A minibinder against an ASCH domain-containing protein

The starting design is a helical minibinder of 81 residues, set against an ASCH domain-containing protein from Euryarchaeota. All structures and binding effects here are computed rather than measured.

Target: MNVILSIRPKYAQLILSGVKKYEFRKSIFSNRYIYEVYVYATSPIKKIVGVFNIGNIVKASPNELWNQFGHLSGLNEAEFFDYFHDTQIGFAIEIKNIETFDAPIDPMEQIPGFNPPQSFCYLKYSLVPECISIAGYINPGISLSGLLHDHQSVEGGLPADRPAP

Starting design: MSEEERRRDREEARAFYEEWARENGGLAERQGLSPADARRMFRAAMHLRYGFSPRRFERFVREQGLEEEYSAEALLAALRQ

Co-folded model of the target and the binder:
């Protein structure tokens, strides 16, 4: 199982450069078998710009997350606590093996029925250079839009319409 | 490329640099960034904004005479604000 993760361009650059080693979220995907995380840089970019693997996922209070990982996240303290202002428990996702796509992928062109997720959505196949050749690998009879509808924004459906910092 | 086109490109690149520095102010201190980190960040930002490959970025810097302005040390200094 793969994930498309929405990230604001400001923080996407930090991921692509390797400066941002941890991504914070209020909610996380419940599936523990995530292989690839695609970085969807939100407006005005609106492209999939890279891919990484998940290292550790740490569930803790905002204070604990900030003390442990704040200096590896690319955020300032005000940004972090503003994001978590209404939250008692959060998640830190370790970013490993970041790869930048030389040619960004337009998900509107490559994924039929794609709607940009508020936070993230699932994807049952790979978008790596041969991704089209394996598109039928998981379930060749089901459209990509059908695969995306069931998983989009379940835990990310909170009132914030922006991706986490 | 004409001299006028080069001048416009430099002006746009300068505006982008200033915005990038504002958006990321203080990051170098908060994370203890090296000069190499700062340069990788700026290159990633240029890639996102303009689609520059690393090779195309280095050529742009050279052709526009921006080696000092886009040096790792200068970019790190910009992130210390």
């Amino acid at each position: 199982m793969n994930v498309i993760l929405s990230i604001r361009p400001k923080y996407a650059q930090l991921i692509l450069s390797g400066v941002k080693k941890y991504e914070f979220r209020k909610s996380i995907f419940s599936n523990r078998y995530i292989y690839e995380v695609y970085v969807y840089a939100t407006s005005p970019i609106k492209k999939i710009v890279g891919v990484f693997n998940i290292g550790n996922i740490v569930k803790a209070s905002p204070n604990e997350l900030w003390n442990q990982f704040g200096h590896l996240s690319g955020l300032n303290e005000a940004e972090f606590f503003d994001y978590f202002h209404d939250t008692q428990i959060g998640f830190a996702i370790e970013i490993k093996n970041i790869e930048t796509f030389d040619a960004p992928i337009d998900p509107m062109e490559q994924i039929p029925g794609f709607n940009p997720p508020q936070s993230f959505c699932y994807l049952k196949y790979s978008l790596v250079p041969e991704c089209i050749s394996i598109a039928g690998y998981i379930n060749p009879g089901i459209s990509l839009s059908g695969l995306l509808h069931d998983h989009q924004s379940v835990e990310g459906g909170l009132p914030a319409d922006r991706p986490a910092p | 490329m004409s001299e006028e086109e080069r001048r416009r490109d430099r002006e746009e690149a300068r505006a982008f640099y200033e915005e990038w520095a504002r958006e990321n102010g203080g990051l170098a201190e908060r994370q203890g960034l090296s000069p190499a980190d700062a340069r990788r960040m700026f290159r990633a930002a240029m890639h996102l904004r303009y689609g520059f490959s690393p090779r195309r970025f280095e050529r742009f810097v050279r052709e526009q005479g921006l080696e000092e302005e886009y040096s790792a040390e200068a970019l790190l200094a910009a992130l210390r604000q």

The binder's first three helices gather around the target helix bearing Gln13. Binder Trp20 and Asn24 hydrogen-bond to that glutamine, while Ala44, Ala45 and Leu48 rest against it. Nearby, binder Gln31 hydrogen-bonds to the backbone of target loops at Val19, His71 and Gly74. Each step is compared with the parent, the best design so far, and its substitutions are carried forward only if they improve on it.

1. Are Asp37→Phe and Ala44→Tyr predicted to hurt binding? Yes, severely. In the parent's third helix, Asp37 only grazes target Val19, while Ala44 sits against target Gln13. The variant cannot be placed reliably on the target. A tyrosine ring may be too large for a space that suits a methyl group, though either substitution could be responsible.

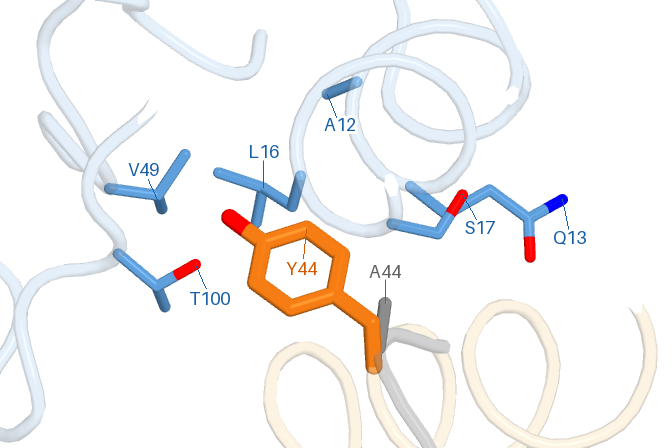
Ala44→Tyr near target Gln13, Leu16 and Ser17, with the old side chain gray, the new one orange and target residues blue. Dashes in these pictures mark polar contacts in a single prediction; the text goes by what most predictions agree on, which may be fewer bonds.

2. Is Ala44→Leu predicted to strengthen or weaken binding? It is predicted to weaken it greatly. Leucine meets target Leu16 and Ser17 instead of Gln13, the binder shifts, and its His47 no longer packs against target Thr100. The likely lesson is that the helices approach too closely here to take a larger side chain without moving.

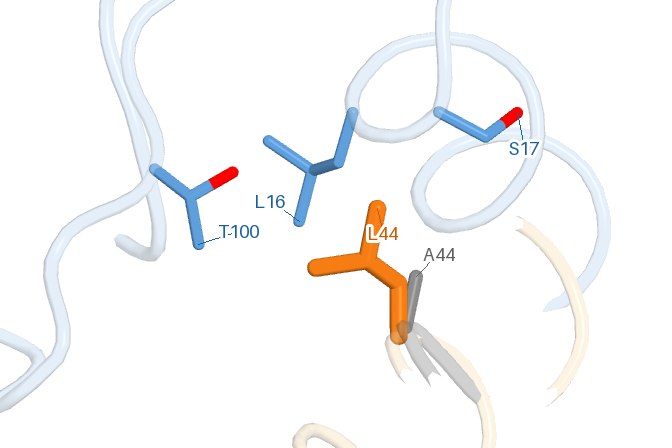
Ala44→Leu with target Leu16, Ser17 and Thr100.

3. Does Gln31→Arg push the computed affinity up or down? Down, and by a lot. From the second helix, arginine still hydrogen-bonds to the backbone of target Val19 and His71, but it loses the bond to Gly74 and the packing against Leu72. Glutamine's amide both donates and accepts hydrogen bonds, whereas the longer arginine side chain only donates, which may make it a poorer match for these loops.

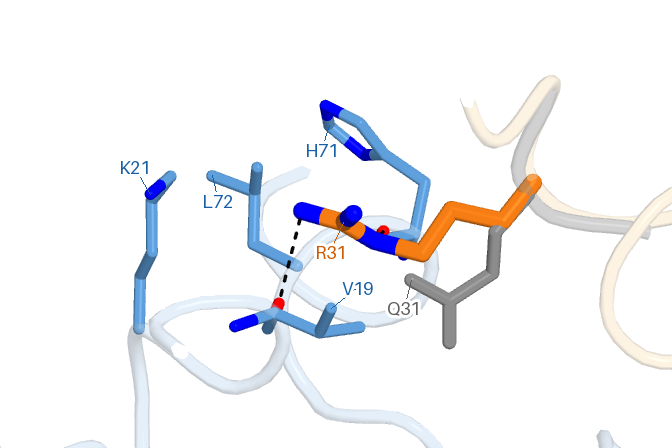
Gln31→Arg among target Val19, Lys21, His71 and Leu72.

4. If Arg30→Thr and Met41→Leu were made, would modelled binding suffer? Yes, badly. The parent's Arg30 reaches the backbone of target Leu75 and lies against Asn76, while its Met41 covers target Leu14, Ser17 and Val19. No dependable bound arrangement emerges for the variant. Threonine may lack the reach, or leucine the flexibility, but the two effects cannot be separated.

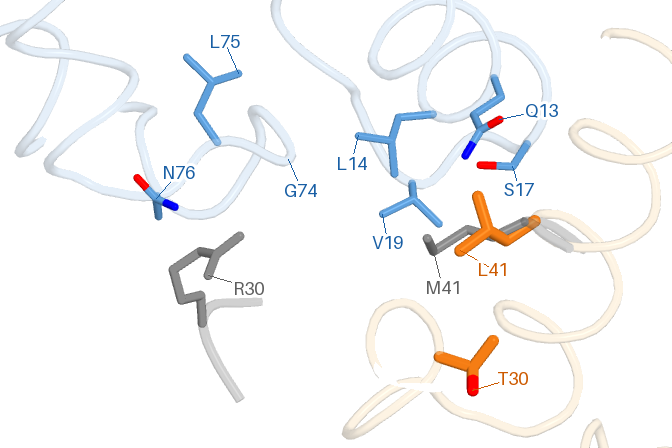
Arg30→Thr and Met41→Leu with target Leu14, Ser17, Val19, Leu75 and Asn76.

5. Does His47→Gln hurt predicted binding? No, it helps, and Gln47 is carried forward. On the third helix, histidine packs against target Thr100 and Asp102 and hydrogen-bonds to the backbone of Phe101. Glutamine only brushes these residues, so the contacts do not explain the gain.

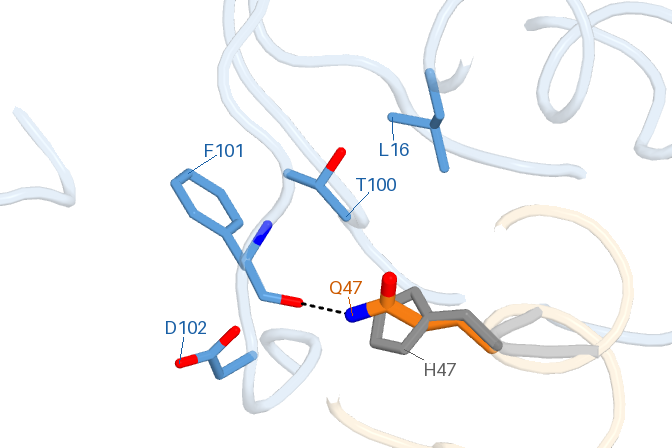
His47→Gln beside target Thr100, Phe101 and Asp102.

6. Is Gln31→Tyr expected to strengthen or weaken binding? It is expected to weaken it sharply. The parent's glutamine tucks against target His71 and Leu72 while bonding to the loop backbone, and with tyrosine the binder's position becomes uncertain. A rigid aromatic ring probably cannot reproduce the fit of the slender amide.

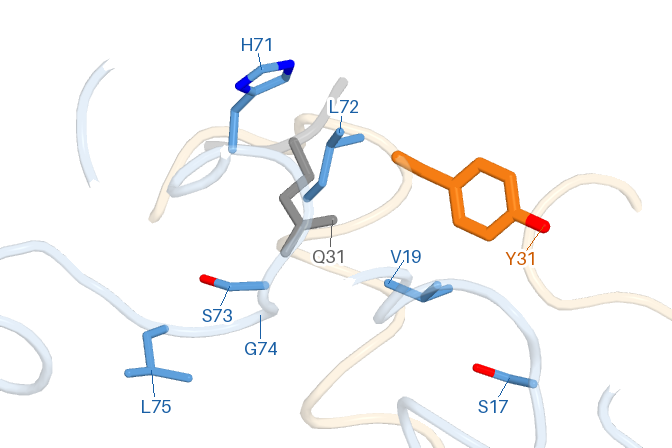
Gln31→Tyr with target Val19, His71, Leu72 and Gly74.

7. Which way do Arg30→Lys and Gln31→Glu push the predicted affinity? Far down. Lys30 keeps arginine's contact with target Asn76 and bonds to the Leu75 backbone. Glu31 still touches target His71 and bonds to Gly74, but the hydrogen bonds to Val19 and His71 disappear and the binder shifts. Glutamate's inability to donate to backbone carbonyls is a plausible cause, although lysine may contribute.

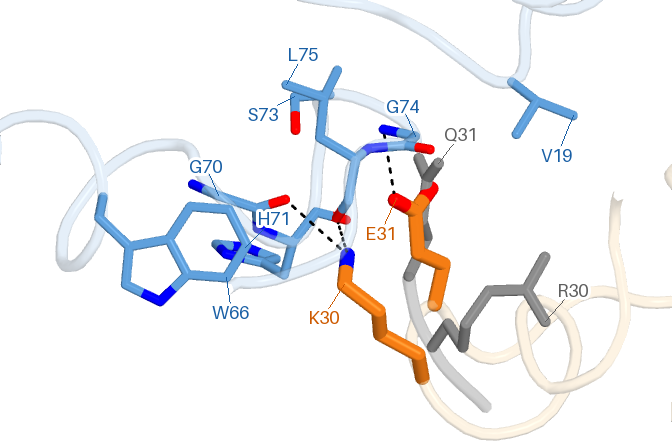
Arg30→Lys and Gln31→Glu near target Val19, His71, Gly74 and Leu75.

8. With Arg30→Leu, Gln31→Tyr, Met41→Leu and Ala45→Ser, would computed binding suffer? Yes, heavily. These positions ordinarily meet the target at Asn76, the His71 loop, the Leu14 and Val19 patch, and Gln13, respectively, and the variant has no convincing placement. Tyr31 alone has a similar effect in step 6, so little can be learned about the other substitutions.

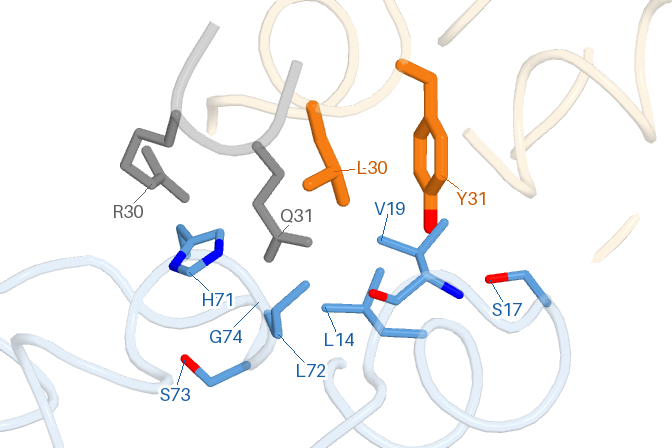
Arg30→Leu and Gln31→Tyr with target Val19, His71, Leu72 and Gly74.

9. Is Gln64→Arg predicted to hurt binding? No, predicted binding is essentially unchanged, and the parent stays. Gln64, on the fourth helix, has no lasting contact with the target, whereas arginine reaches target Ser143. Touching a small polar loop residue with a long, flexible side chain seems to add little.

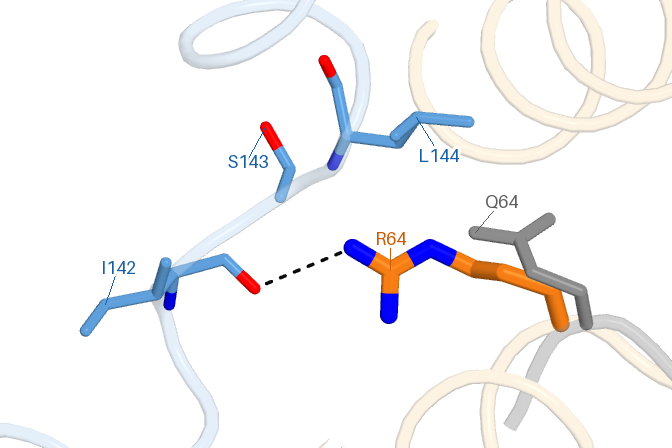
Gln64→Arg near target Ile142, Ser143 and Leu144.

10. Are Glu18→Arg and Ser53→Thr predicted to strengthen or weaken binding? They are predicted to strengthen it, and both join the parent. Position 18, on the first helix, makes no steady contact before or after. In the loop following the third helix, Thr53 packs against target Asp102, which serine does not. Binder Asp9, Glu12 and Tyr50 also settle against target Leu144. Threonine's extra methyl group may help seat the loop, but the charge reversal at 18 could matter too.

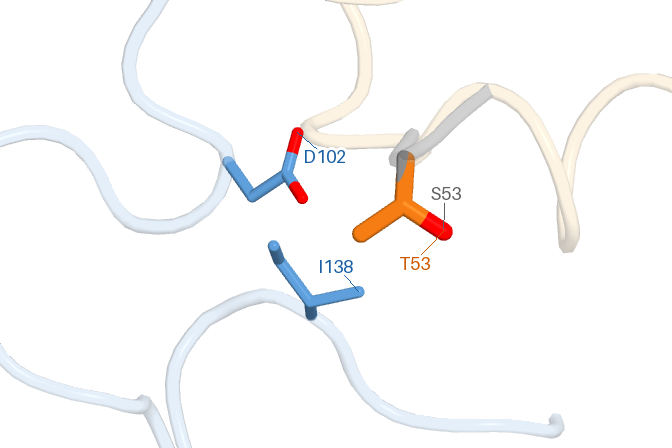
Ser53→Thr with target Asp102 and Ile138.

11. Do Phe52→Leu and Gln64→Arg move the modelled affinity up or down? Neither direction, it seems, so they are not kept. The binder's loop residue Phe52 lies against target Leu144, which the smaller leucine hardly reaches, and binder Asp9 loses its contact there too. Arg64 finds no steady partner this time. The aromatic ring at 52 appears dispensable.

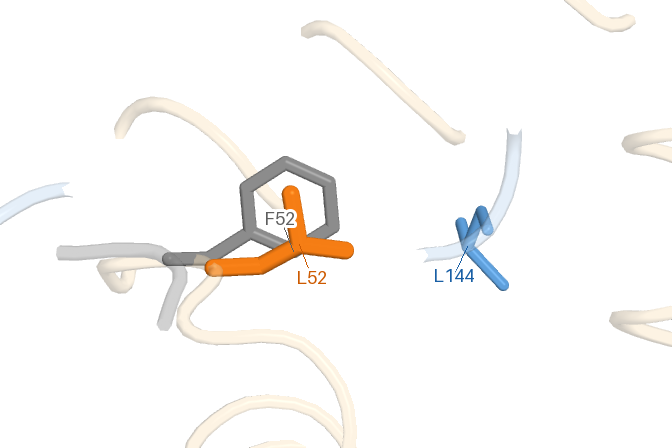
Phe52→Leu beside target Leu144.

12. If Glu23→Asn, Ala44→Pro, Leu48→Val and Arg56→Val were made, would predicted binding suffer? Yes, greatly. The parent's Leu48 nestles among target Ala12, Gln13, Leu16 and Val49, its Ala44 meets Gln13, its Arg56 bonds to the Ile138 backbone, and its Glu23 skims Lys10. The variant's position cannot be established. Proline may distort the third helix and valine may fall short of the hydrophobic patch, but neither is tested alone.

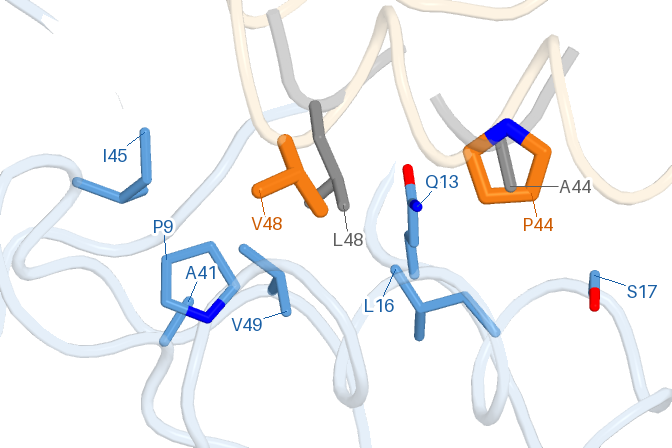
Ala44→Pro and Leu48→Val with target Gln13, Leu16, Ser17 and Val49.

13. Do Trp20→Ser, Gln47→Leu, Leu48→Phe and Phe60→Tyr hurt computed binding? Yes, by a wide margin. In the parent, Trp20 bonds to target Gln13, Leu48 fills the patch beside it, Phe60 rests on target Leu144, and Gln47 makes only glancing contact. No trustworthy complex is obtained for the variant. Losing tryptophan's ring and crowding the patch with phenylalanine are both reasonable suspects.

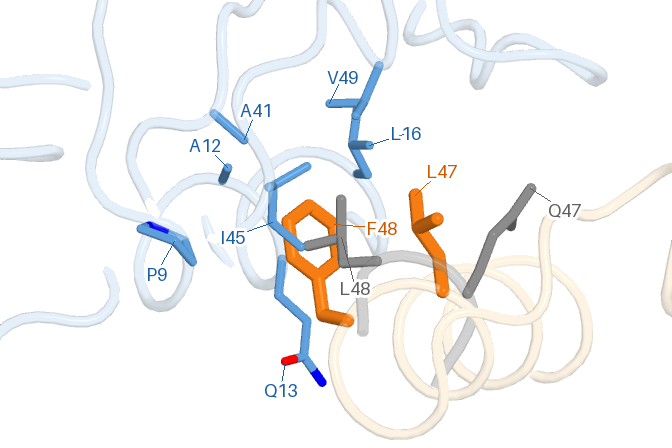
Gln47→Leu and Leu48→Phe near target Ala12, Gln13, Leu16 and Val49.

14. Is the variant with Arg8→Asn, Glu12→Val, Ala44→Pro and Phe52→His expected to bind more strongly or more weakly? Much more weakly, by prediction. Binder positions 12 and 52 let go of target Leu144, as does Asp9, and position 8 loses its faint touch on target Ser145. Pro44 contacts target Gln13, Leu16 and Ser17, but the binder shifts and its Trp20 and Asn24 stop bonding to Gln13. Disruption of either region could account for the loss.

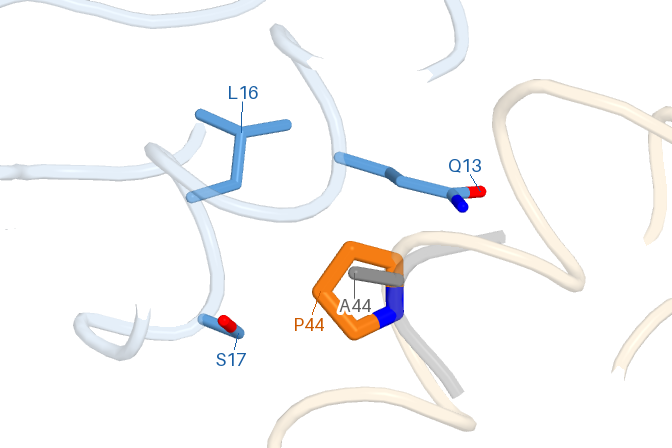
Ala44→Pro with target Gln13, Leu16 and Ser17.

15. Would you expect Glu12→His and Thr53→His to push affinity up or down? Steeply down, in the prediction. Binder position 12 trades target Leu144 for Leu148, and position 53 trades target Asp102 for Tyr137. Meanwhile, binder Trp20 and Asn24 lose their hydrogen bonds to target Gln13. The histidine rings may find their new partners at the expense of the fit elsewhere.

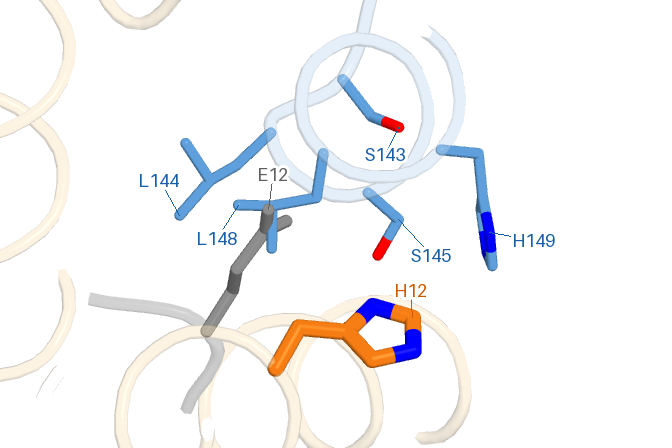
Glu12→His near target Leu144, Ser145 and Leu148.

16. With Leu27→Ile, Phe52→Leu, Arg55→Lys and Tyr70→Phe, would modelled binding suffer? No, it is predicted to improve, and all four are carried forward. On the second helix, Ile27 keeps leucine's contacts with target Leu14 and Gly74. Leu52 only skims target Ile142 and Leu144, and binder positions 55 and 70 remain without steady contacts. Target Ser17 now meets binder Ala44 instead of Arg40 and Met41. Subtle repacking is possible, but the contacts single out no cause.

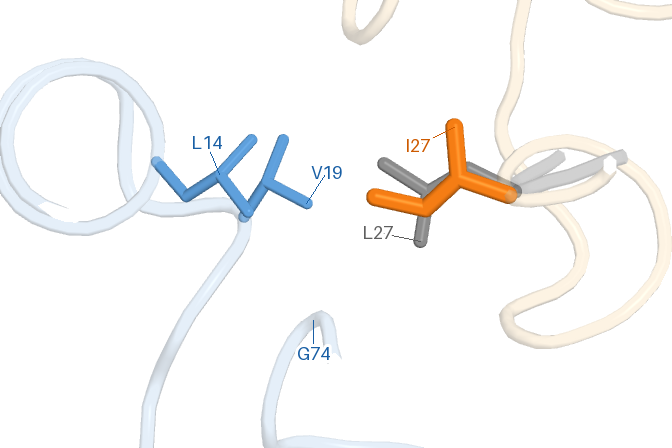
Leu27→Ile with target Leu14, Val19 and Gly74.

17. Are Met1→Tyr and Ala13→Ser expected to hurt binding? No, predicted binding holds about level, and the parent is retained. At the binder's N-terminus, tyrosine touches target Gly141 where methionine touches Ser143. Binder position 13 grazes target Leu144 with either side chain, suggesting that these peripheral positions have some latitude.

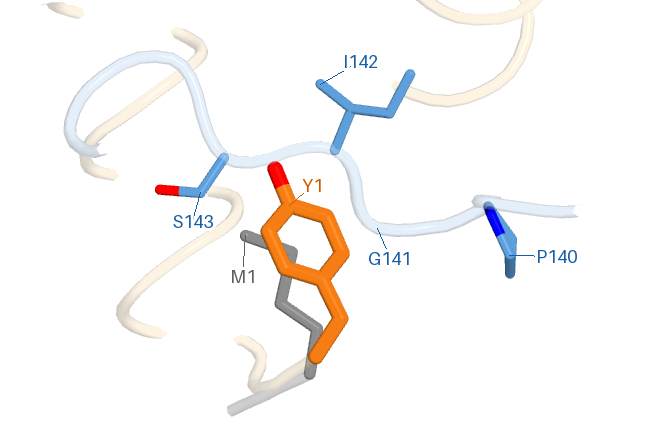
Met1→Tyr beside target Pro140, Gly141, Ile142 and Ser143.

18. Are Leu33→Val and Met41→Ser predicted to strengthen or weaken binding? They are predicted to weaken it, and neither is kept. In the binder's loop, the shorter Val33 largely withdraws from target Val19, while Ser41 exchanges packing against target Leu14 and Val19 for a hydrogen bond to Ser17. Binder Asp37 and Arg40 gain contacts nearby, but Gln31 leaves target Leu72. The new interactions apparently fail to repay the lost hydrophobic cover.

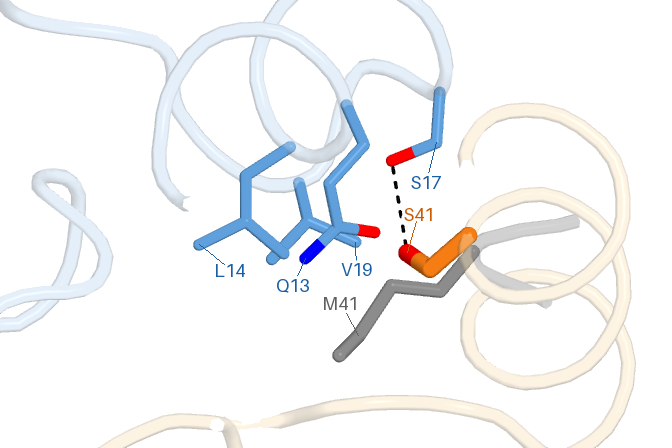
Met41→Ser with target Leu14, Ser17 and Val19.

The best design is the one from step 16, which is predicted to bind far better than the start. It carries Glu18→Arg, Leu27→Ile, His47→Gln, Phe52→Leu, Ser53→Thr, Arg55→Lys and Tyr70→Phe.

Final design: MSEEERRRDREEARAFYREWARENGGIAERQGLSPADARRMFRAAMQLRYGLTPKRFERFVREQGLEEEFSAEALLAALRQ

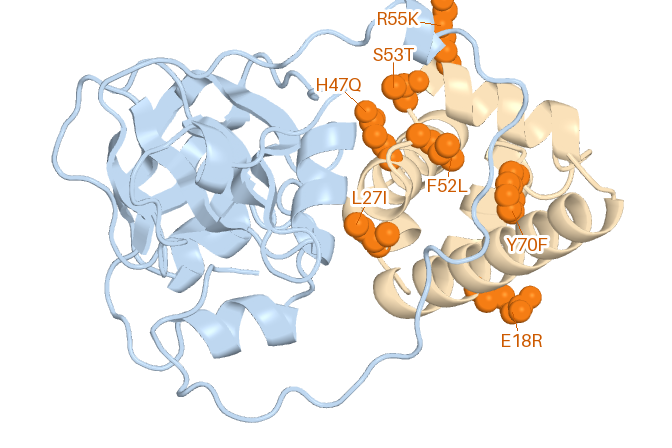
The final complex, with the target pale blue, the binder pale orange and side chains that differ from the start as orange spheres.

The predictions favor a close fit around the target's Gln13 helix. That means a hydrogen-bonding tryptophan at binder position 20, a small alanine at 44, and leucine at 48 against target Leu16 and Val49. They also favor hydrophobic side chains long enough to cover target Leu14 and Val19, as binder Ile27, Leu33 and Met41 do. At binder position 31, glutamine suits the target's loop backbone better than any replacement tried, and at 47 it is preferred to histidine. The evidence is firmest at 31, 44 and 47, where substitutions are tested alone.

The favored design also extends to the target loop around Leu144, through binder Asp9, Glu12, Tyr50 and Phe60, and sets Thr53 against target Asp102. Binder positions 1, 13, 52 and 64 appear more forgiving. The predictions argue against bulk or proline at 44, a charged or aromatic residue at 31, shortening 33 and 41 together, and new contacts that cost the hydrogen bond between binder Trp20 and target Gln13.